# Substitutions in a nanobody against the DR_0888 BON domain

The target was the BON domain of DR_0888, an uncharacterized protein from Deinococcus radiodurans.

Target sequence: FGKSTADRVKDAFKANPVLAPLGLEVQESRGTVKVTGEVARQSQIGLINAVAGGINGVKNIDVSGVTVLQ

Starting nanobody, numbered sequentially along the chain: EVQLLESGGGEVQPGGSLRLSCAASGFTVSTSQLSWYRQAPGKQREWVSTISPDGITYYAESVKGRFTISRDNAKNTLYLQMSSLRAEDTAVYYCAKLQTRGGTINGTGGLYWGQGTLVTVKP

Predicted structure:
Amino acid sequence: FGKSTADRVKDAFKANPVLAPLGLEVQESRGTVKVTGEVARQSQIGLINAVAGGINGVKNIDVSGVTVLQ
Amino acid sequence: EVQLLESGGGEVQPGGSLRLSCAASGFTVSTSQLSWYRQAPGKQREWVSTISPDGITYYAESVKGRFTISRDNAKNTLYLQMSSLRAEDTAVYYCAKLQTRGGTINGTGGLYWGQGTLVTVKP
């Protein structure tokens, strides 16, 4: 009930000033959250993991679809 | 294996300060991504701050300017220095380590959690 896990992750990204402008896409299946998109630096992939991983219901975060812009 | 033990919580007046500690074992703090989270009663868990392996720090907007994440590599300990505390900062605070598969964060992973330490900001 209420917001889905994917929606709560999306909301957390939107509330984060570093992540909000990146337009990251989020999908969730069975507790795994997959994030796709582009970031400016490697530490932002870590931030995606931290922000998404802290959301209740998230068991794993898959960031293999996130690339660091050159 | 990986263990995280938070301490330093307690009661404090508004405007006060506390330093939380997270003693780590089973891994090296200086090469890990570590974060602080908090959960107030009846609320969802909230990300607070992250320090990356290379020392880059990030903060939730609600704590920026008031909280500082740091680490002491010799003591293998993560810290959260909290100042200008407000009633809305009352929560159980958790430290967490990013679980990496094969030593990299570019794949699928999760978090290892501590058990938490209670911070209460009283009127």

Every structure and outcome here came from a computer prediction, and none from a lab measurement.

## Round 1: T50L

Binder T50, in the CDR2 loop, only grazed target L47 and A50. Introducing leucine there brought a decline in predicted binding, so the starting design stayed.

The leucine pressed against target G46 and L47, but the binder shifted, and its R45 lost a hydrogen bond to the backbone of target G54. The larger side chain probably did not fit without displacing its neighbors.

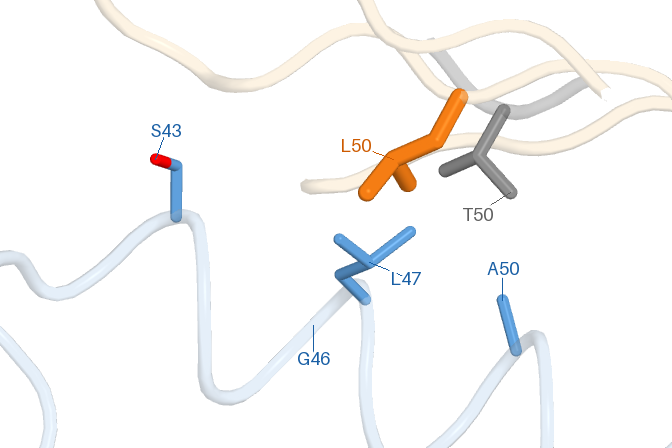
T50L, with the old side chain in gray, the new one in orange, and target S43, G46, L47 and A50 in blue. These views use one predicted model apiece and draw its polar contacts as dashes; a bond that most other predictions lack is treated as absent in the text.

## Round 2: Y58F and N106S

Binder Y58, in CDR2, lay against target V18, S43 and L47 and hydrogen-bonded to S43, while N106, in CDR3, hydrogen-bonded to target Q42. The prediction suggested that Y58F with N106S might make a less potent binder, and the pair was dropped.

Phenylalanine kept the ring's contacts but, lacking a hydroxyl, lost the hydrogen bond. Serine bonded to target N60 in place of Q42. Neither substitution could be blamed alone.

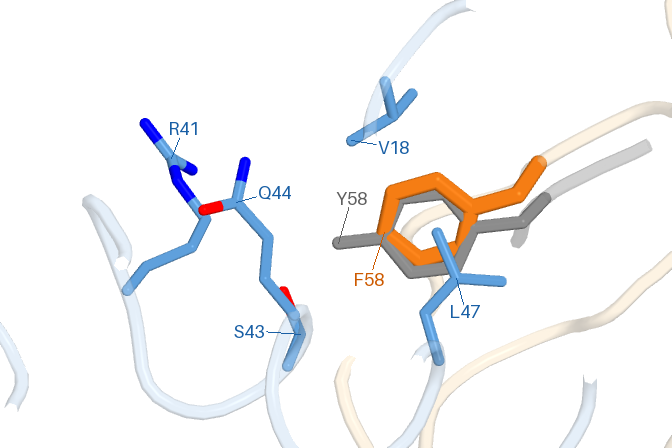
Y58F near target V18, S43 and L47.

## Round 3: Y58F and G109S

Y58F returned with a substitution at G109, a CDR3 residue whose backbone hydrogen-bonded to that of target I61. The variant showed improved predicted binding and became the best design so far.

Binder F58 again kept the ring's contacts, and S109 kept the backbone bond. No new contact explained the gain. Serine is less flexible than glycine and may have steadied the loop, though it was never tested alone.

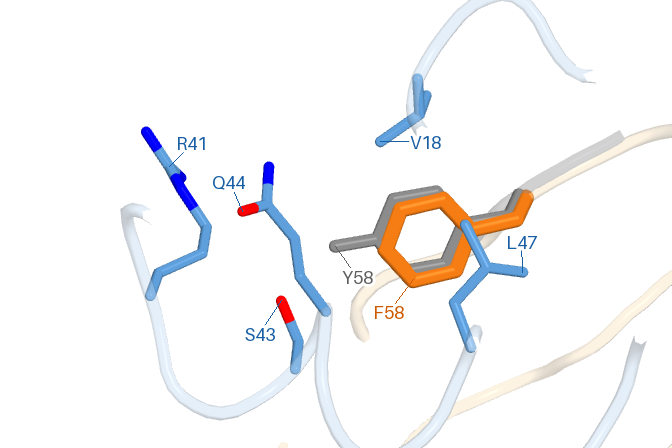
Y58F among target V18, R41, S43, Q44 and L47.

## Round 4: Q33H and T108Q

Binder Q33, in CDR1, rested on target G46 and hydrogen-bonded to its backbone, while T108, in CDR3, touched target N60. Introducing Q33H and T108Q produced no real shift in predicted binding, and neither was kept.

Histidine stayed against target G46 without the hydrogen bond, and the longer glutamine reached target D62 as well as N60. These changes may have offset each other, or mattered little.

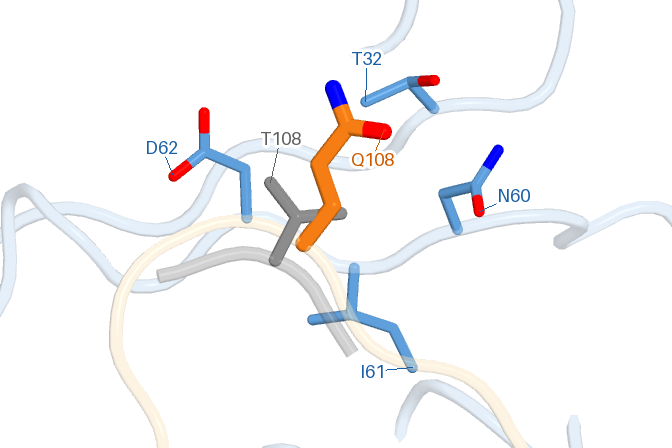
T108Q beside target T32, N60, I61 and D62.

## Round 5: I56N and S109L

Binder I56, in CDR2, leaned on target S43, and S109 held the backbone bond to target I61. Together, I56N and S109L were predicted to leave the binder less potent than the best design so far, and were discarded.

Leucine preserved the bond and added contacts with target N49 and V63. However, asparagine hardly reached target S43, and binder F58 lost touch with it too. Looser packing on that helix may have outweighed the additions.

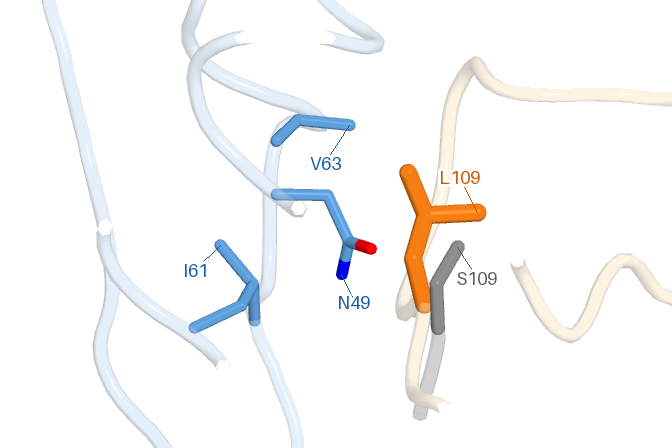
S109L with target N49, I61 and V63.

## Round 6: S52R and G107M

Binder S52, in CDR2, had no consistent partner, while G107, in CDR3, shared a backbone hydrogen bond with target V63. The variant with arginine and methionine at these positions showed greatly reduced predicted binding and was rejected.

The binder could no longer be placed reliably on the target, so there were no trustworthy contacts to read. Both substitutions put long side chains where small residues had been, and either might have crowded the interface.

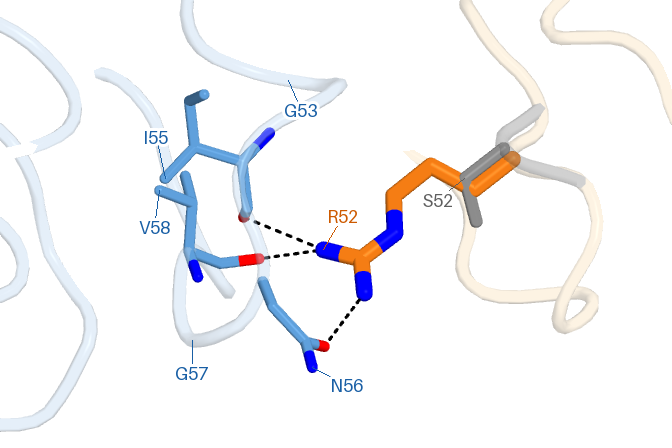
S52R with target G53, I55, N56, G57 and V58, the old binder overlaid on the new pose.

## Round 7: G107E and T108W

These adjacent binder positions supplied the backbone bond to target V63 and a contact with target N60. Putting in glutamate and tryptophan brought a decline in computed binding, and both were set aside.

Tryptophan spread across target T32, N60 and D62 and hydrogen-bonded to D62, but the backbone bond at binder position 107 disappeared. Glycine allows backbone shapes that other residues resist, which could explain why both variants replacing G107 fared worse, although neither isolated it.

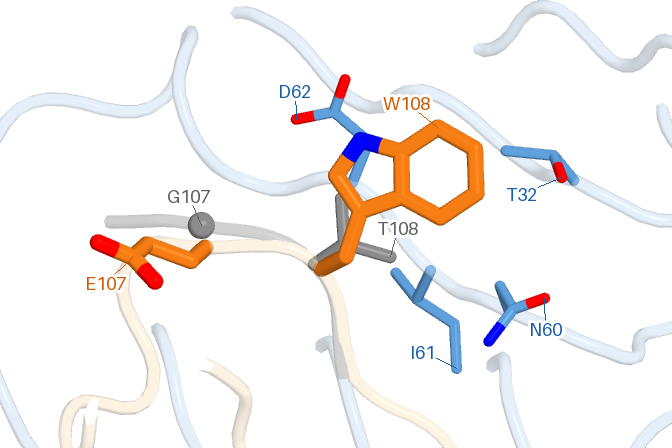
T108W and G107E near target T32, N60, I61 and D62.

## Round 8: N106S

In the best design so far, binder N106 made a backbone hydrogen bond with target S64. N106S on its own was predicted to leave the binder about equally potent, so asparagine stayed.

Serine only brushed target V63 and S64, while binder S109 gained a hydrogen bond to target N49. The lost bond seemed either dispensable or easily compensated.

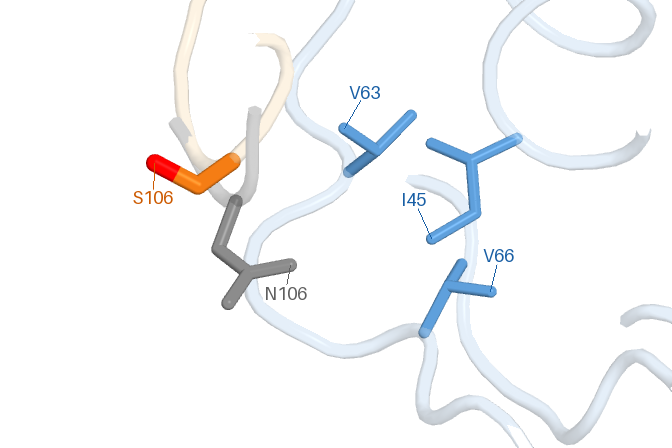
N106S alongside target I45, V63 and V66.

## Round 9: L98Q and T108N

In CDR3, binder L98 sat against target N49, and T108 against target N60. The variant carrying L98Q and T108N showed reduced modelled binding and went no further.

Glutamine hydrogen-bonded to the backbone of target N49, and asparagine to those of target G53, V58 and K59. Meanwhile, binder Y37 and T50 lost their packing against target A50. Polar groups must shed water to form such bonds, so the new ones may not have paid for the rearrangement.

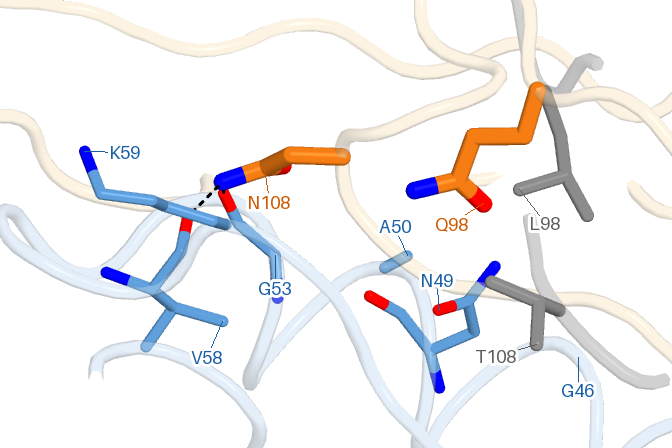
T108N and L98Q with target N49, A50, G53, V58 and K59, the old binder overlaid on the new pose.

## Round 10: L111Q

Binder L111, late in CDR3, covered target G53. Introducing glutamine gave essentially no shift in expected binding, and leucine was retained.

Glutamine skimmed target N49, A50, G53 and G54, while binder Q44 picked up a contact with target R8. The leucine's contact was apparently not essential.

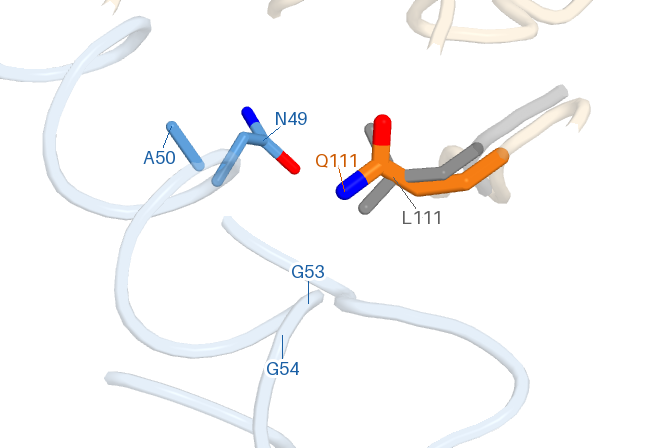
L111Q facing target N49, A50, G53 and G54.

## Round 11: I56T and N106S

Binder I56 rested against target S43, and N106 paired with the backbone of target S64. The prediction indicated that I56T with N106S might render the binder less potent, so neither was adopted.

Serine kept the backbone bond, but threonine made no lasting contact, and binder F58 again came away from target S43. Since N106S alone had been neutral, I56T was the likelier cause. As in round 5, a more polar replacement for isoleucine seemed to loosen this patch.

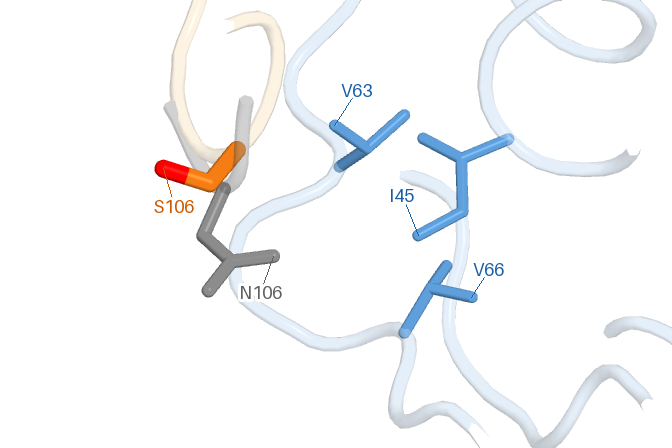
N106S near target I45, V63 and V66.

## Round 12: G110R

Binder G110, in CDR3, made only glancing contact with target K59. The G110R variant showed improved predicted binding and became the best design so far, carrying Y58F and G109S with it.

Arginine hydrogen-bonded to target N60. A long polar side chain plausibly suited this polar stretch, though replacing glycine may also have helped by restraining the loop.

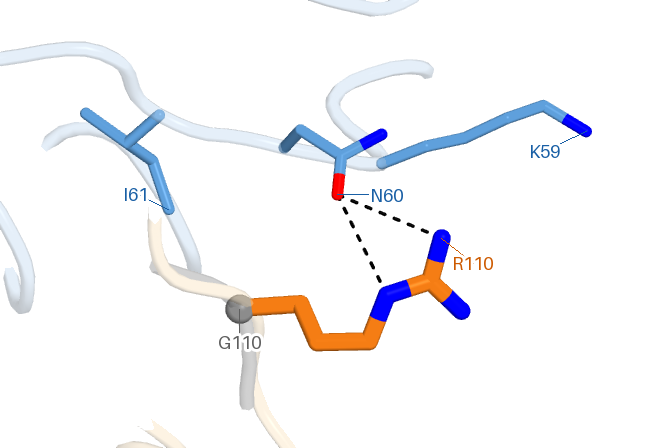
G110R beside target K59, N60 and I61.

## Round 13: R101I and T108I

Binder R101, in CDR3, had no regular contact with the target, while T108 touched target N60. Introducing isoleucine at both left predicted binding about where it was, and the pair was not kept.

Binder I101 also went without a partner. I108 reached target N60 and D62, but binder I105 slipped off target I45, perhaps cancelling any benefit.

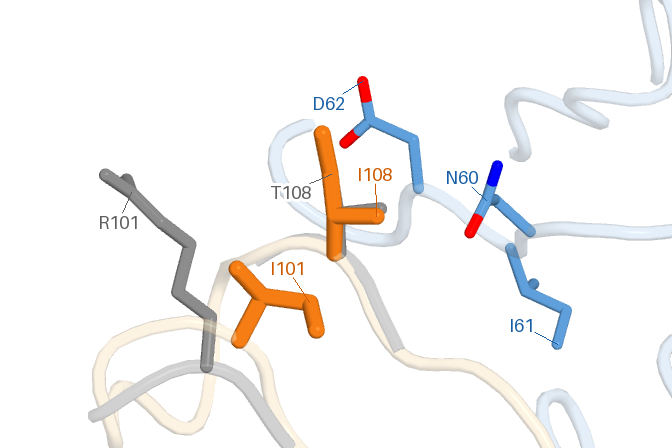
T108I and R101I, with target N60, I61 and D62.

## Round 14: T108L and R110N

Binder T108 and R110 both met target N60, the arginine through a hydrogen bond. T108L with R110N was expected to leave the binder about as potent as the best design so far, which stayed in place.

Leucine settled against target D62, and asparagine made only faint contact with target K59, N60 and I61. Either leucine compensated, or the arginine's bond mattered less than having replaced glycine.

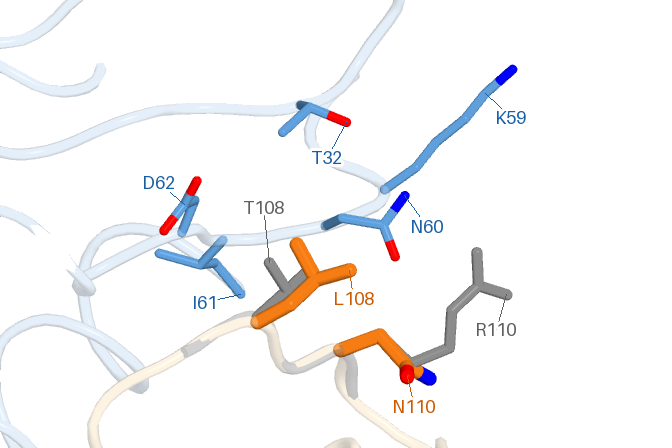
T108L and R110N near target K59, N60, I61 and D62.

## Round 15: T108I

Binder T108, still against target N60, was changed by itself. The T108I variant showed essentially unchanged computed binding and was not carried forward.

Isoleucine added a contact with target D62, while binder R110 lost its bond to target N60. Isoleucine branches like threonine but has no hydroxyl, suggesting that this group was unnecessary here.

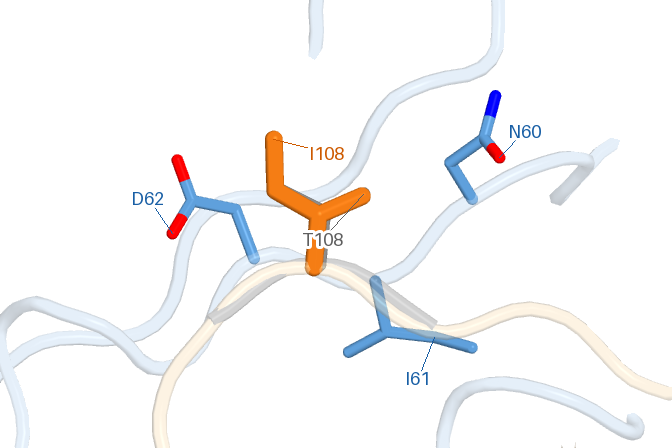
T108I next to target N60, I61 and D62.

## Round 16: S52T and T108I

Binder S52 lacked a stable contact, and T108 lay against target N60. Introducing S52T and T108I together gave a slight improvement in predicted binding, making this the best design so far.

Threonine lightly touched target S43, and isoleucine again met target N60 and D62. Because T108I alone had been neutral, the small gain probably depended on the extra methyl group of binder T52, by itself or in combination.

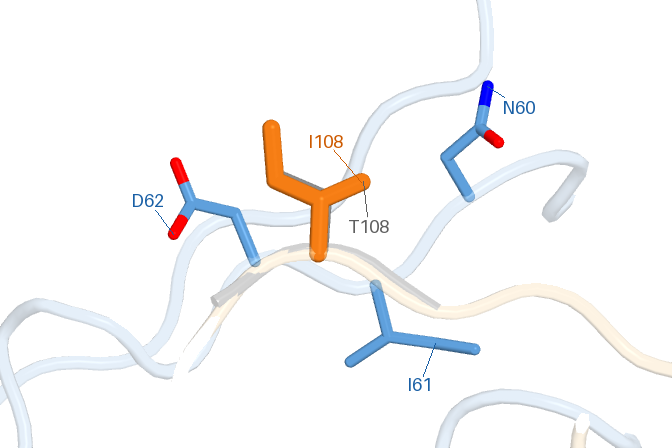
T108I with target N60, I61 and D62.

## Round 17: Q33T and N106L

Binder Q33 hydrogen-bonded to the backbone of target G46, and N106, in this design, to target Q42. Q33T with N106L was predicted to leave potency about equal, and neither was taken up.

Both bonds vanished, but threonine still touched target G46, and leucine lay against target I45 while making a backbone bond with target S64. Binder G107 also lost its bond to target V63. The new contacts may have balanced the losses.

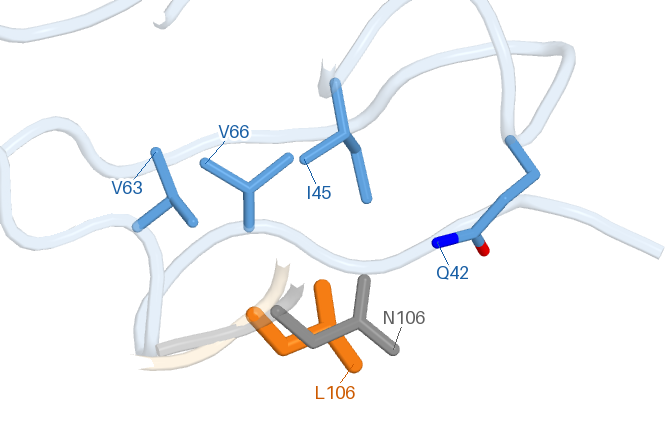
N106L among target Q42, I45, V63 and V66.

## The final design

The best design overall came from round 16 and carried S52T, Y58F, T108I, G109S and G110R. Its predicted binding was far better than that of the starting nanobody, and its interface was modelled with confidence.

Final sequence: EVQLLESGGGEVQPGGSLRLSCAASGFTVSTSQLSWYRQAPGKQREWVSTITPDGITFYAESVKGRFTISRDNAKNTLYLQMSSLRAEDTAVYYCAKLQTRGGTINGISRLYWGQGTLVTVKP

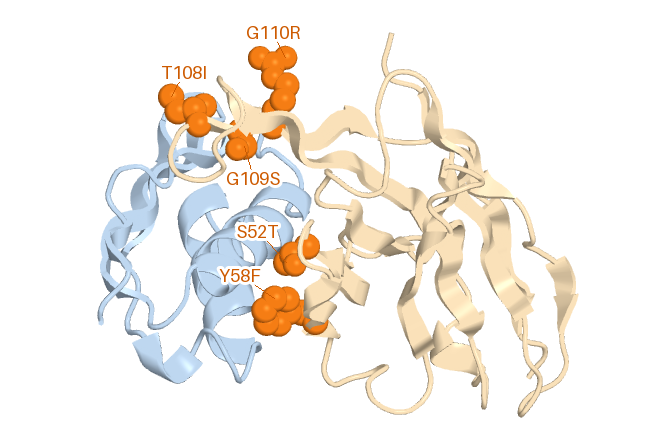
The whole final complex, with the target in pale blue, the binder in pale orange, and side chains that differ from the start as orange spheres.

## What this target wants from a binder

The predictions favored aromatic and aliphatic side chains over the target's helix from Q42 to G54, where small residues such as glycine and alanine leave room for a close approach. Binder framework residues Y37, W47 and W113 covered much of it, and binder R45 hydrogen-bonded at its end, though none of these was varied. In CDR2, the preferred arrangement was isoleucine at 56 and an aromatic ring at 58, both against target S43, with compact threonines at 50 and 52. In CDR3, L98 and I105 lay against target N49 and I45.

Along the target's stretch from N60 to V63, the predictions favored backbone pairing through binder G107 and S109. Arginine did better than glycine at binder position 110, although its hydrogen bond did not persist in the final model. Binder positions 33, 106, 108 and 111 each tolerated some change.

The choices to avoid were leucine at binder position 50 and probably polar residues at 56. Arginine at 52, replacements for G107 and glutamine at 98 were also suspect, though each was tried only in a pair. Several variants gained contacts and still lost predicted binding, so the predictions favored modest additions that left the existing fit intact.